# Mutations in a helical minibinder against a PaaI family thioesterase

An exposed β-sheet presents a binder with a mixed surface: aromatic and aliphatic side chains lie beside amides and charges, which need partners if they are shielded from water. Such a site, on a PaaI family thioesterase from Burkholderiaceae, was the target of a 65-residue minibinder. All structures and effects described here were predicted by models, and none was tested experimentally.

Target sequence: MTTNLVTGSGADDEAWLSELLASIPFLSHLGVELVQCGGGEAVLRLDVQANHLNGCGVAHGGLLMTLLDSAMGLAARNPSPGISPGMATVQMSSQFIQGAAGRLVTNARVVYHSFALIFCEAAVVDDHANLCAQGIAAFKRLSIAPLKPAA

Starting binder: MSEKEKEFLKEVYEAAKKNDSKRAYYLLDKYYKEGIDSEVFAIGMAIIANQKLDKRLKEFEEKNN

Predicted structure:
């Protein structure tokens, strides 16, 4: 059965999260799952695969930076169906605590905001509750929404 | 770096050291609005991040001593 309406139910949220993730080709390409997004929070999940590894057999530091930046950026954007404001990272600081492998969860939240900037914190945790990486970032709202390709 | 910028960064450091993250972020936001030097802003963010790590290390030491 085909429907053109979004009802705002939990099923609509799952469909919307899938659409949001699909609109971010880099995360989709990496195999990142968007678990939660809203209320100034975002949760990403990633099962580390061979193409994610550095030369030492753990997740590449650049991958961990991507998880931190992307989760914090989604938290700062606080998008909802029909509303997805543009955001630019002004500055990010990241710390790599230990090698990351297996299933990684990245939790990000807005910790402070005003008119100019939105500040976020995030952590990457493995399935043994080990902290693998953490970061903080500042974001600025874009004055012009990103252009979409014309049809 | 000017003396005004050094005093600003000391204020950020003191707020972060006291675990007053909201004040530290407020100071950075205000400085950004006033026309921040990007290097000074990045140093301020790094100060906050390093203080958060330093606190985690102290908590680890206390639990293992």

Binder helices 2 and 3 lay against the target's strands and adjoining loops. Below, residues numbered up to 65 belong to the binder, and those from 90 upward to the target. Each mutant was made from, and compared with, the baseline, meaning the best design so far.

## Y26→M, A46→L, A49→L and R56→S

Together, Y26→M in helix 2 and A46→L, A49→L and R56→S in helix 3 were predicted to weaken binding. L49 covered more of the sheet than alanine had, adding target S93, S94 and G135. However, the short S56 barely reached target L131, and binder D29 lost its hydrogen bond to the L117 backbone. These losses may have outweighed the added packing.

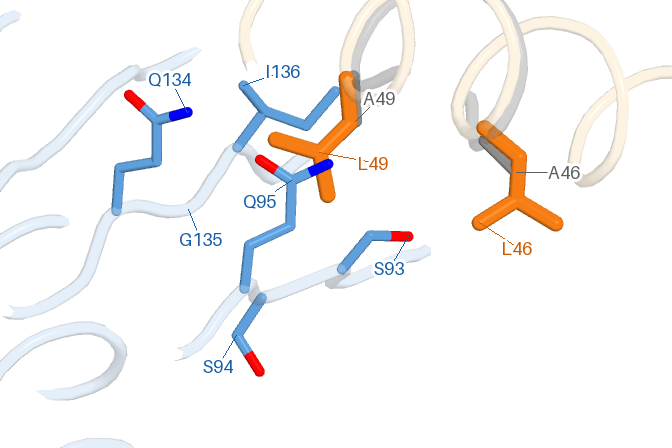
A49→L and A46→L near target S93, Q95 and I136, with old side chains gray, new ones orange and target residues blue. Dashes in these pictures mark polar contacts in a single prediction; some don't hold up in repeat predictions, and the text doesn't count them.

## K22→R, I36→V, N50→D and K52→R

The mutant carrying K22→R, I36→V, N50→D and K52→R was expected to be a weaker binder. In helix 3, D50 lost the hydrogen bond that asparagine had made to target Q95. R52 kept the salt bridge to target E121, but left I136 and approached the like-charged R109. Positions 22 and 36 made little or no contact, and no single cause was isolated.

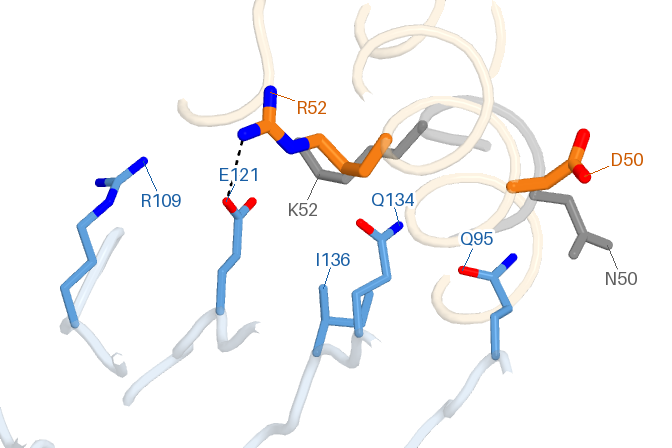
K52→R and N50→D beside target Q95, R109, E121 and I136.

## K22→Y, D29→F, A42→L and A49→T

Combining K22→Y, D29→F, A42→L and A49→T across helices 2 and 3 was predicted to weaken binding greatly, and the binder could not be placed reliably. D29 had hydrogen-bonded to target S114 and the L117 backbone, which a phenylalanine side chain cannot do. Crowding by the larger residues was also possible.

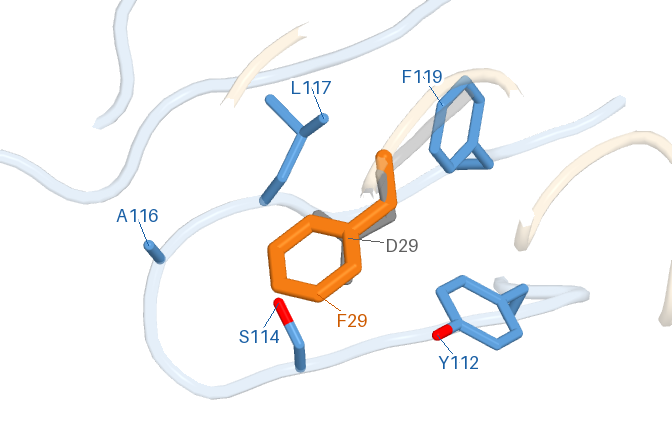
D29→F beside target Y112, S114, L117 and F119.

## F60→R

On its own, F60→R in helix 3 was predicted to strengthen binding, and this mutant became the baseline. Neither side chain contacted the target consistently, although binder Y32 gained packing against target V90. Arginine may suit an exposed position better than phenylalanine, but the contacts offered no direct explanation.

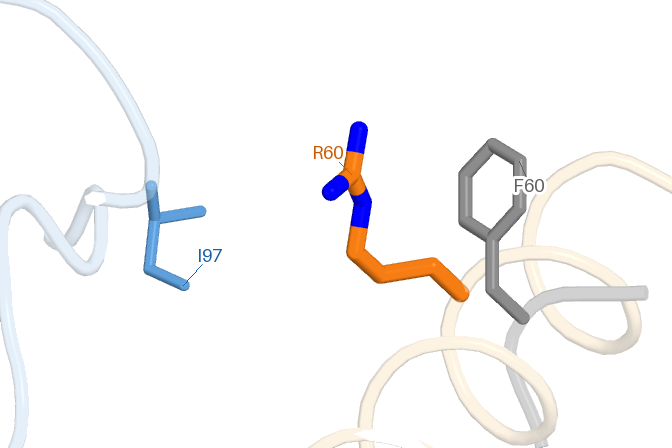
F60→R with target I97.

## Y32→V and K52→N

The pair Y32→V and K52→N was predicted to be very harmful. In helix 2, Y32 had spanned target V90, A116 and L117, whereas valine reached only L117. N52 replaced the salt bridge to target E121 with a hydrogen bond and left I136, while binder N50 lost its bond to Q95. Lost reach and lost charge could both have contributed.

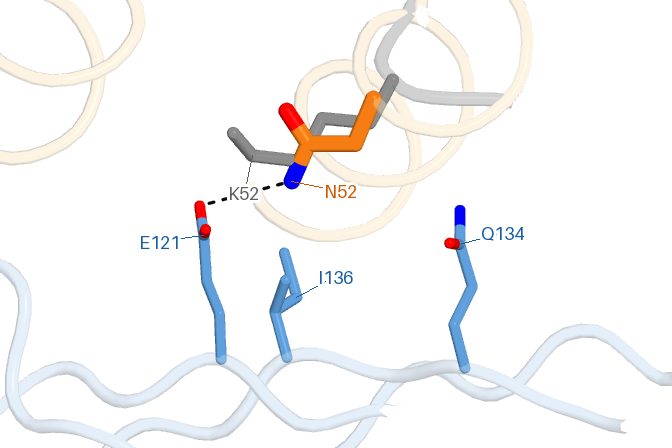
K52→N beside target E121, Q134 and I136.

## Y26→E, L28→M, A42→H and R56→K

Weaker binding was predicted for Y26→E, L28→M, A42→H and R56→K. The mutated positions kept their target partners, and H42 added packing against Q91. The cost may have been indirect: binder Y32 left target V90, N50 lost its bond to Q95, and D29 exchanged its bond to the L117 backbone for one to S114.

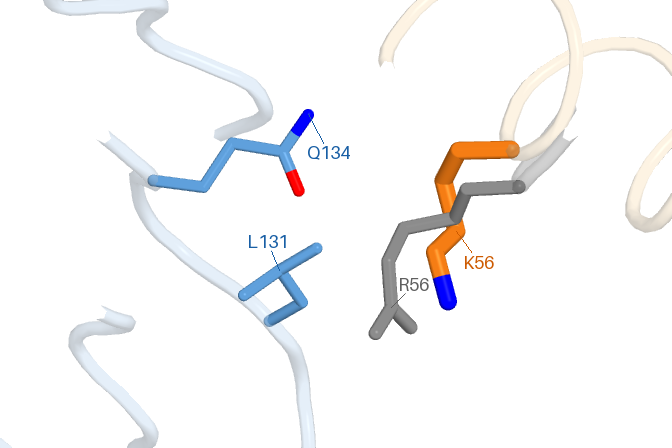
R56→K beside target L131 and Q134.

## D29→S and L53→V

Shortening two side chains through D29→S and L53→V was predicted to be harmful. S29 hydrogen-bonded to target S114, but lacked aspartate's packing against Y112 and F119 and its bond to the L117 backbone. V53 still met target Q95, although binder N50 no longer bonded to it. Serine may have been too short to engage both loop and strands.

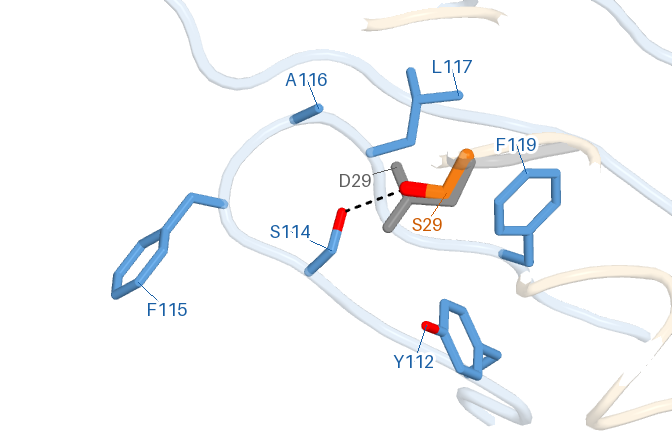
D29→S near target Y112, S114, L117 and F119.

## E11→K and Y32→F

With E11→K and Y32→F, the design was expected to be a weaker binder. Position 11, in helix 1, had no stable target contact. Lacking the hydroxyl, F32 retained target L117 but lost V90 and A116. Binder N50 also lost its bond to Q95, and D29 switched from the L117 backbone to S114. The effects of the charge reversal and the missing hydroxyl could not be separated.

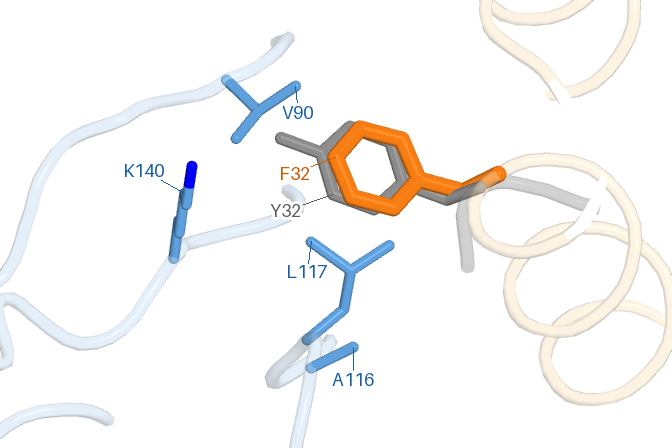
Y32→F beside target V90, A116 and L117.

## K4→L, K33→Q, A46→Q and I48→V

The set K4→L, K33→Q, A46→Q and I48→V was predicted to be helpful, and all four were carried forward. In helix 2, Q33 settled against target A116, which lysine had only grazed. V48 preserved contact with target I136, Q46 brushed S93 and Q95, and L4 stayed outside the interface. Binder A42 also gained packing against Q91. A closer overall fit was plausible, but no one mutation could be credited.

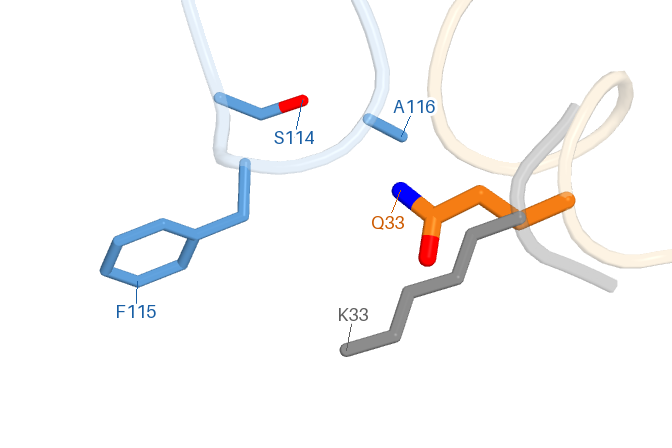
K33→Q beside target S114, F115 and A116.

## E7→Q

E7→Q was predicted to be harmless but of no clear benefit, so it was not kept. Removing this charge from helix 1 altered a position without steady target contact. A new hydrogen bond between binder Q46 and target S93 brought no evident gain.

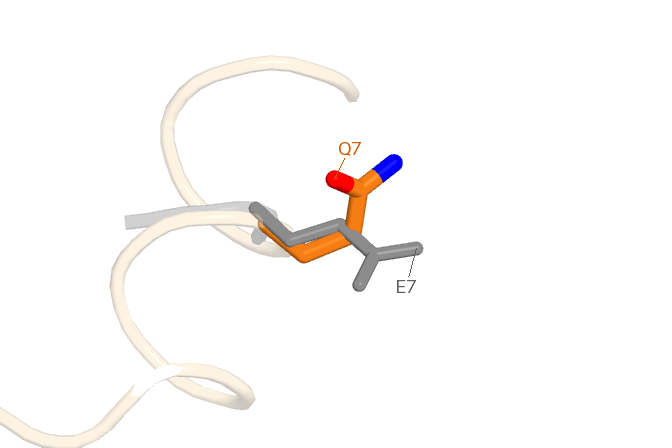
E7→Q, with no target residue near enough to be drawn.

## Y25→F and R56→K

Predicted binding was essentially unchanged by Y25→F and R56→K, and the baseline stood. In helix 2, F25 lost the hydrogen bond to target E121, but stayed against V111, Y112 and F119 and added I136. K56 moved from target L131 to a hydrogen bond with Q134. The ring at position 25 seemed more important than its hydroxyl, unless the two mutations offset each other.

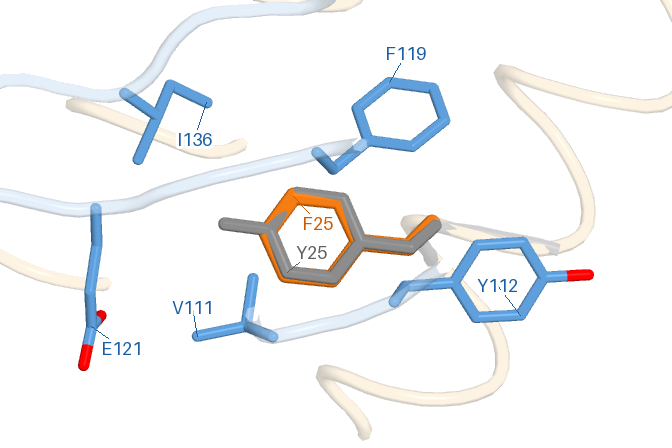
Y25→F among target V111, Y112, F119, E121 and I136.

## L28→E and L53→Y

A much weaker binder was expected from L28→E and L53→Y, and no reliable complex emerged. In the baseline, L28 of helix 2 rested on target F119, where burying a carboxylate would probably be costly. L53 lay against target Q95, I97 and Q134, which may have left too little room for tyrosine.

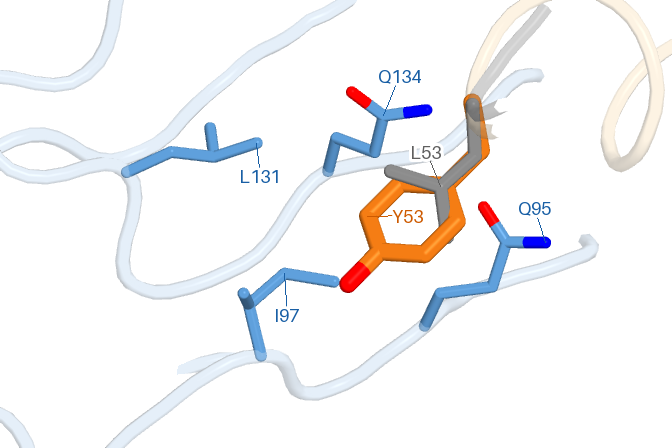
L53→Y, laid onto the earlier design's pose, near target Q95, I97 and Q134.

## F41→D and A49→V

The helix 3 mutations F41→D and A49→V were predicted to weaken binding sharply. F41 had covered target V90, Q91, L117, F119 and A138, whereas aspartate made only a hydrogen bond to Q91. V49 touched target S93, giving up alanine's contact with I136 and its backbone bond to Q95. Replacing a ring with a charge on a largely nonpolar patch was a likely, though not isolated, cause.

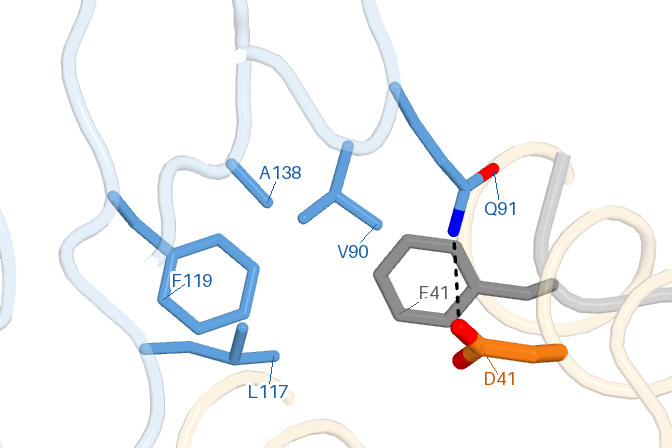
F41→D among target V90, Q91, L117, F119 and A138.

## M45→S

The single mutation M45→S in helix 3 was predicted to be very harmful. Methionine had stretched across target Q91, F119, I136, A137 and A138, while serine retained only Q91. New hydrogen bonds, from S45 to Q91 and from binder Q46 to S93, apparently could not replace a long, flexible side chain covering the nonpolar part of the sheet.

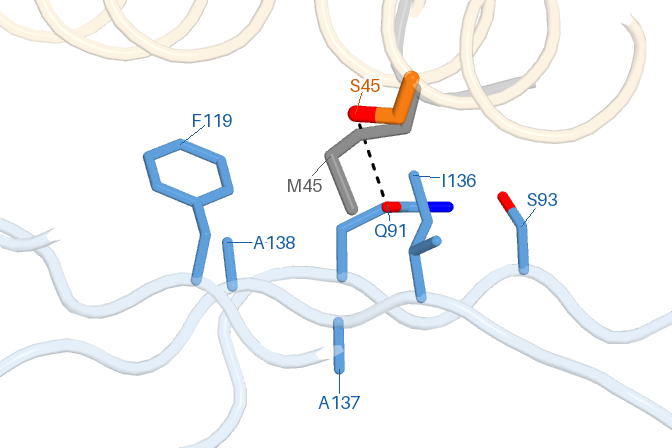
M45→S near target Q91, F119, I136, A137 and A138.

## N50→K and K52→R

Stronger binding was predicted for N50→K with K52→R, and both entered the baseline. K50 gave up the hydrogen bond to target Q95, as did the backbone of binder A49. R52 kept the E121 salt bridge despite nearby target R109. Farther along helix 3, R56 gained packing and a hydrogen bond with target Q134, and R60 bonded to the A129 backbone, which may explain the gain. Because K52→R had also appeared in an unfavorable mutant containing N50→D, the accompanying mutations seemed to matter.

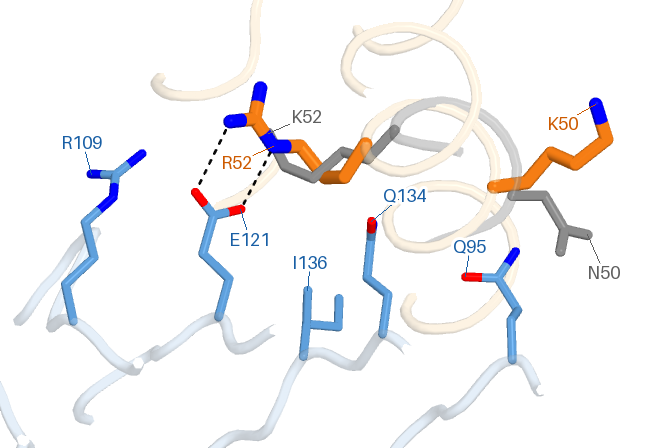
K52→R and N50→K beside target Q95, R109, E121 and Q134.

## L28→R and R56→E

Introducing L28→R and R56→E was predicted to weaken binding severely, leaving the binder's placement uncertain. As with L28→E, a charge replaced the leucine that had faced target F119. The charge at position 56, where arginine had engaged target L131 and Q134, was also reversed. Either mutation could have been responsible.

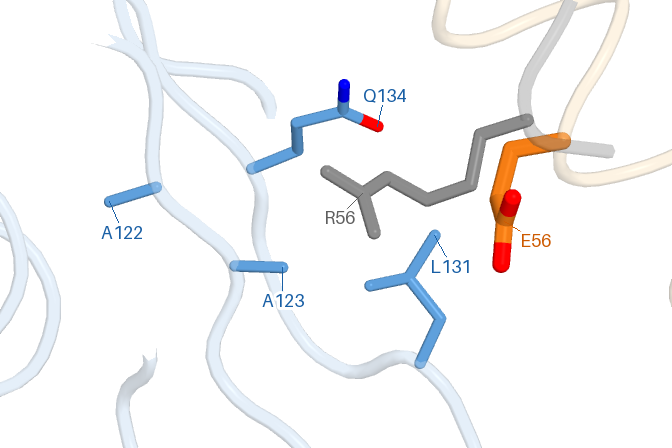
R56→E near target A123, L131 and Q134.

## F41→Y, Q46→N, R56→F and L57→I

In helix 3, F41→Y, Q46→N, R56→F and L57→I were jointly predicted to be harmful. Y41 only skimmed the patch that phenylalanine had occupied, and binder M45 lost target F119 and A138, suggesting that the hydroxyl fitted poorly. F56 lay against target A123 and L131 but gave up the Q134 bond. N46 gained a hydrogen bond to target S93, and I57 remained peripheral.

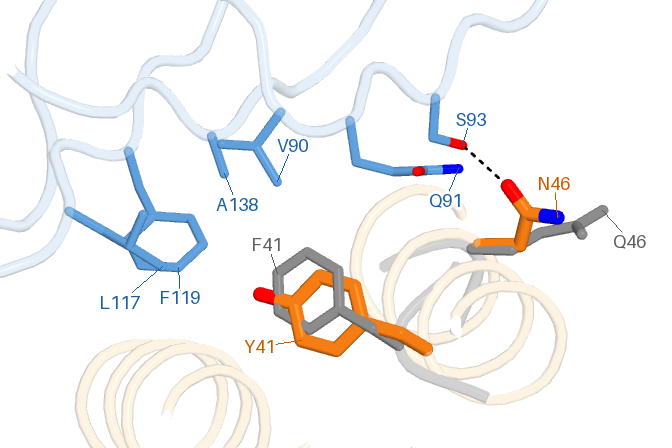
F41→Y and Q46→N near target Q91, S93, F119 and A138.

## Y32→F and Q46→S

Y32→F with Q46→S was predicted to leave binding about the same, and neither was retained. F32 met target V90 and L117 as tyrosine had, and position 46 still only brushed S93. In the earlier Y32→F mutant, contact with V90 had been lost, so the hydroxyl may be dispensable when the ring keeps its packing.

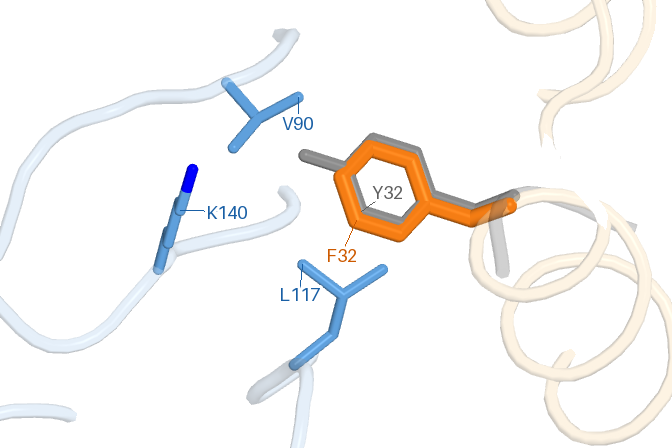
Y32→F beside target V90, L117 and K140.

## The final design and the preferences of the site

The best design carried K4→L, K33→Q, A46→Q, I48→V, N50→K, K52→R and F60→R, and was expected to be a much stronger binder than the starting sequence.

Final binder: MSELEKEFLKEVYEAAKKNDSKRAYYLLDKYYQEGIDSEVFAIGMQIVAKQRLDKRLKEREEKNN

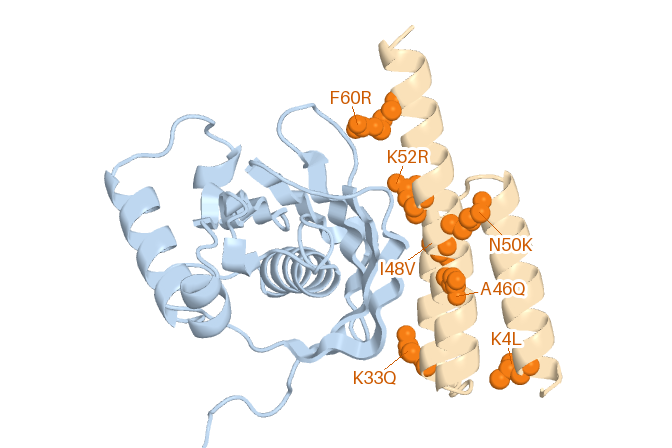
The final complex, with the target pale blue, the binder pale orange and side chains that differ from the start as orange spheres.

The predictions favored a nonpolar core over target F119, I136 and A138, formed by binder Y25, L28, F41 and M45 and flanked by V48 and A49. The evidence was clearest for a long hydrophobic side chain at position 45, which was mutated alone. Combined mutants suggested phenylalanine at 41, leucine at 28 and 53, alanine at 49, and an aromatic ring, not necessarily hydroxylated, at 25 and 32.

Around that core, the models favored D29 and Q33 against the target loop bearing S114 and A116, a positive charge at 52 opposite target E121, and long basic side chains at 56 and 60 near target Q134 and A129. They disfavored mutants that put a charge at 28 or 41, shortened 32 or 45, or enlarged 49. Added hydrogen bonds did not rescue predicted binding in any mutant that had lost core packing.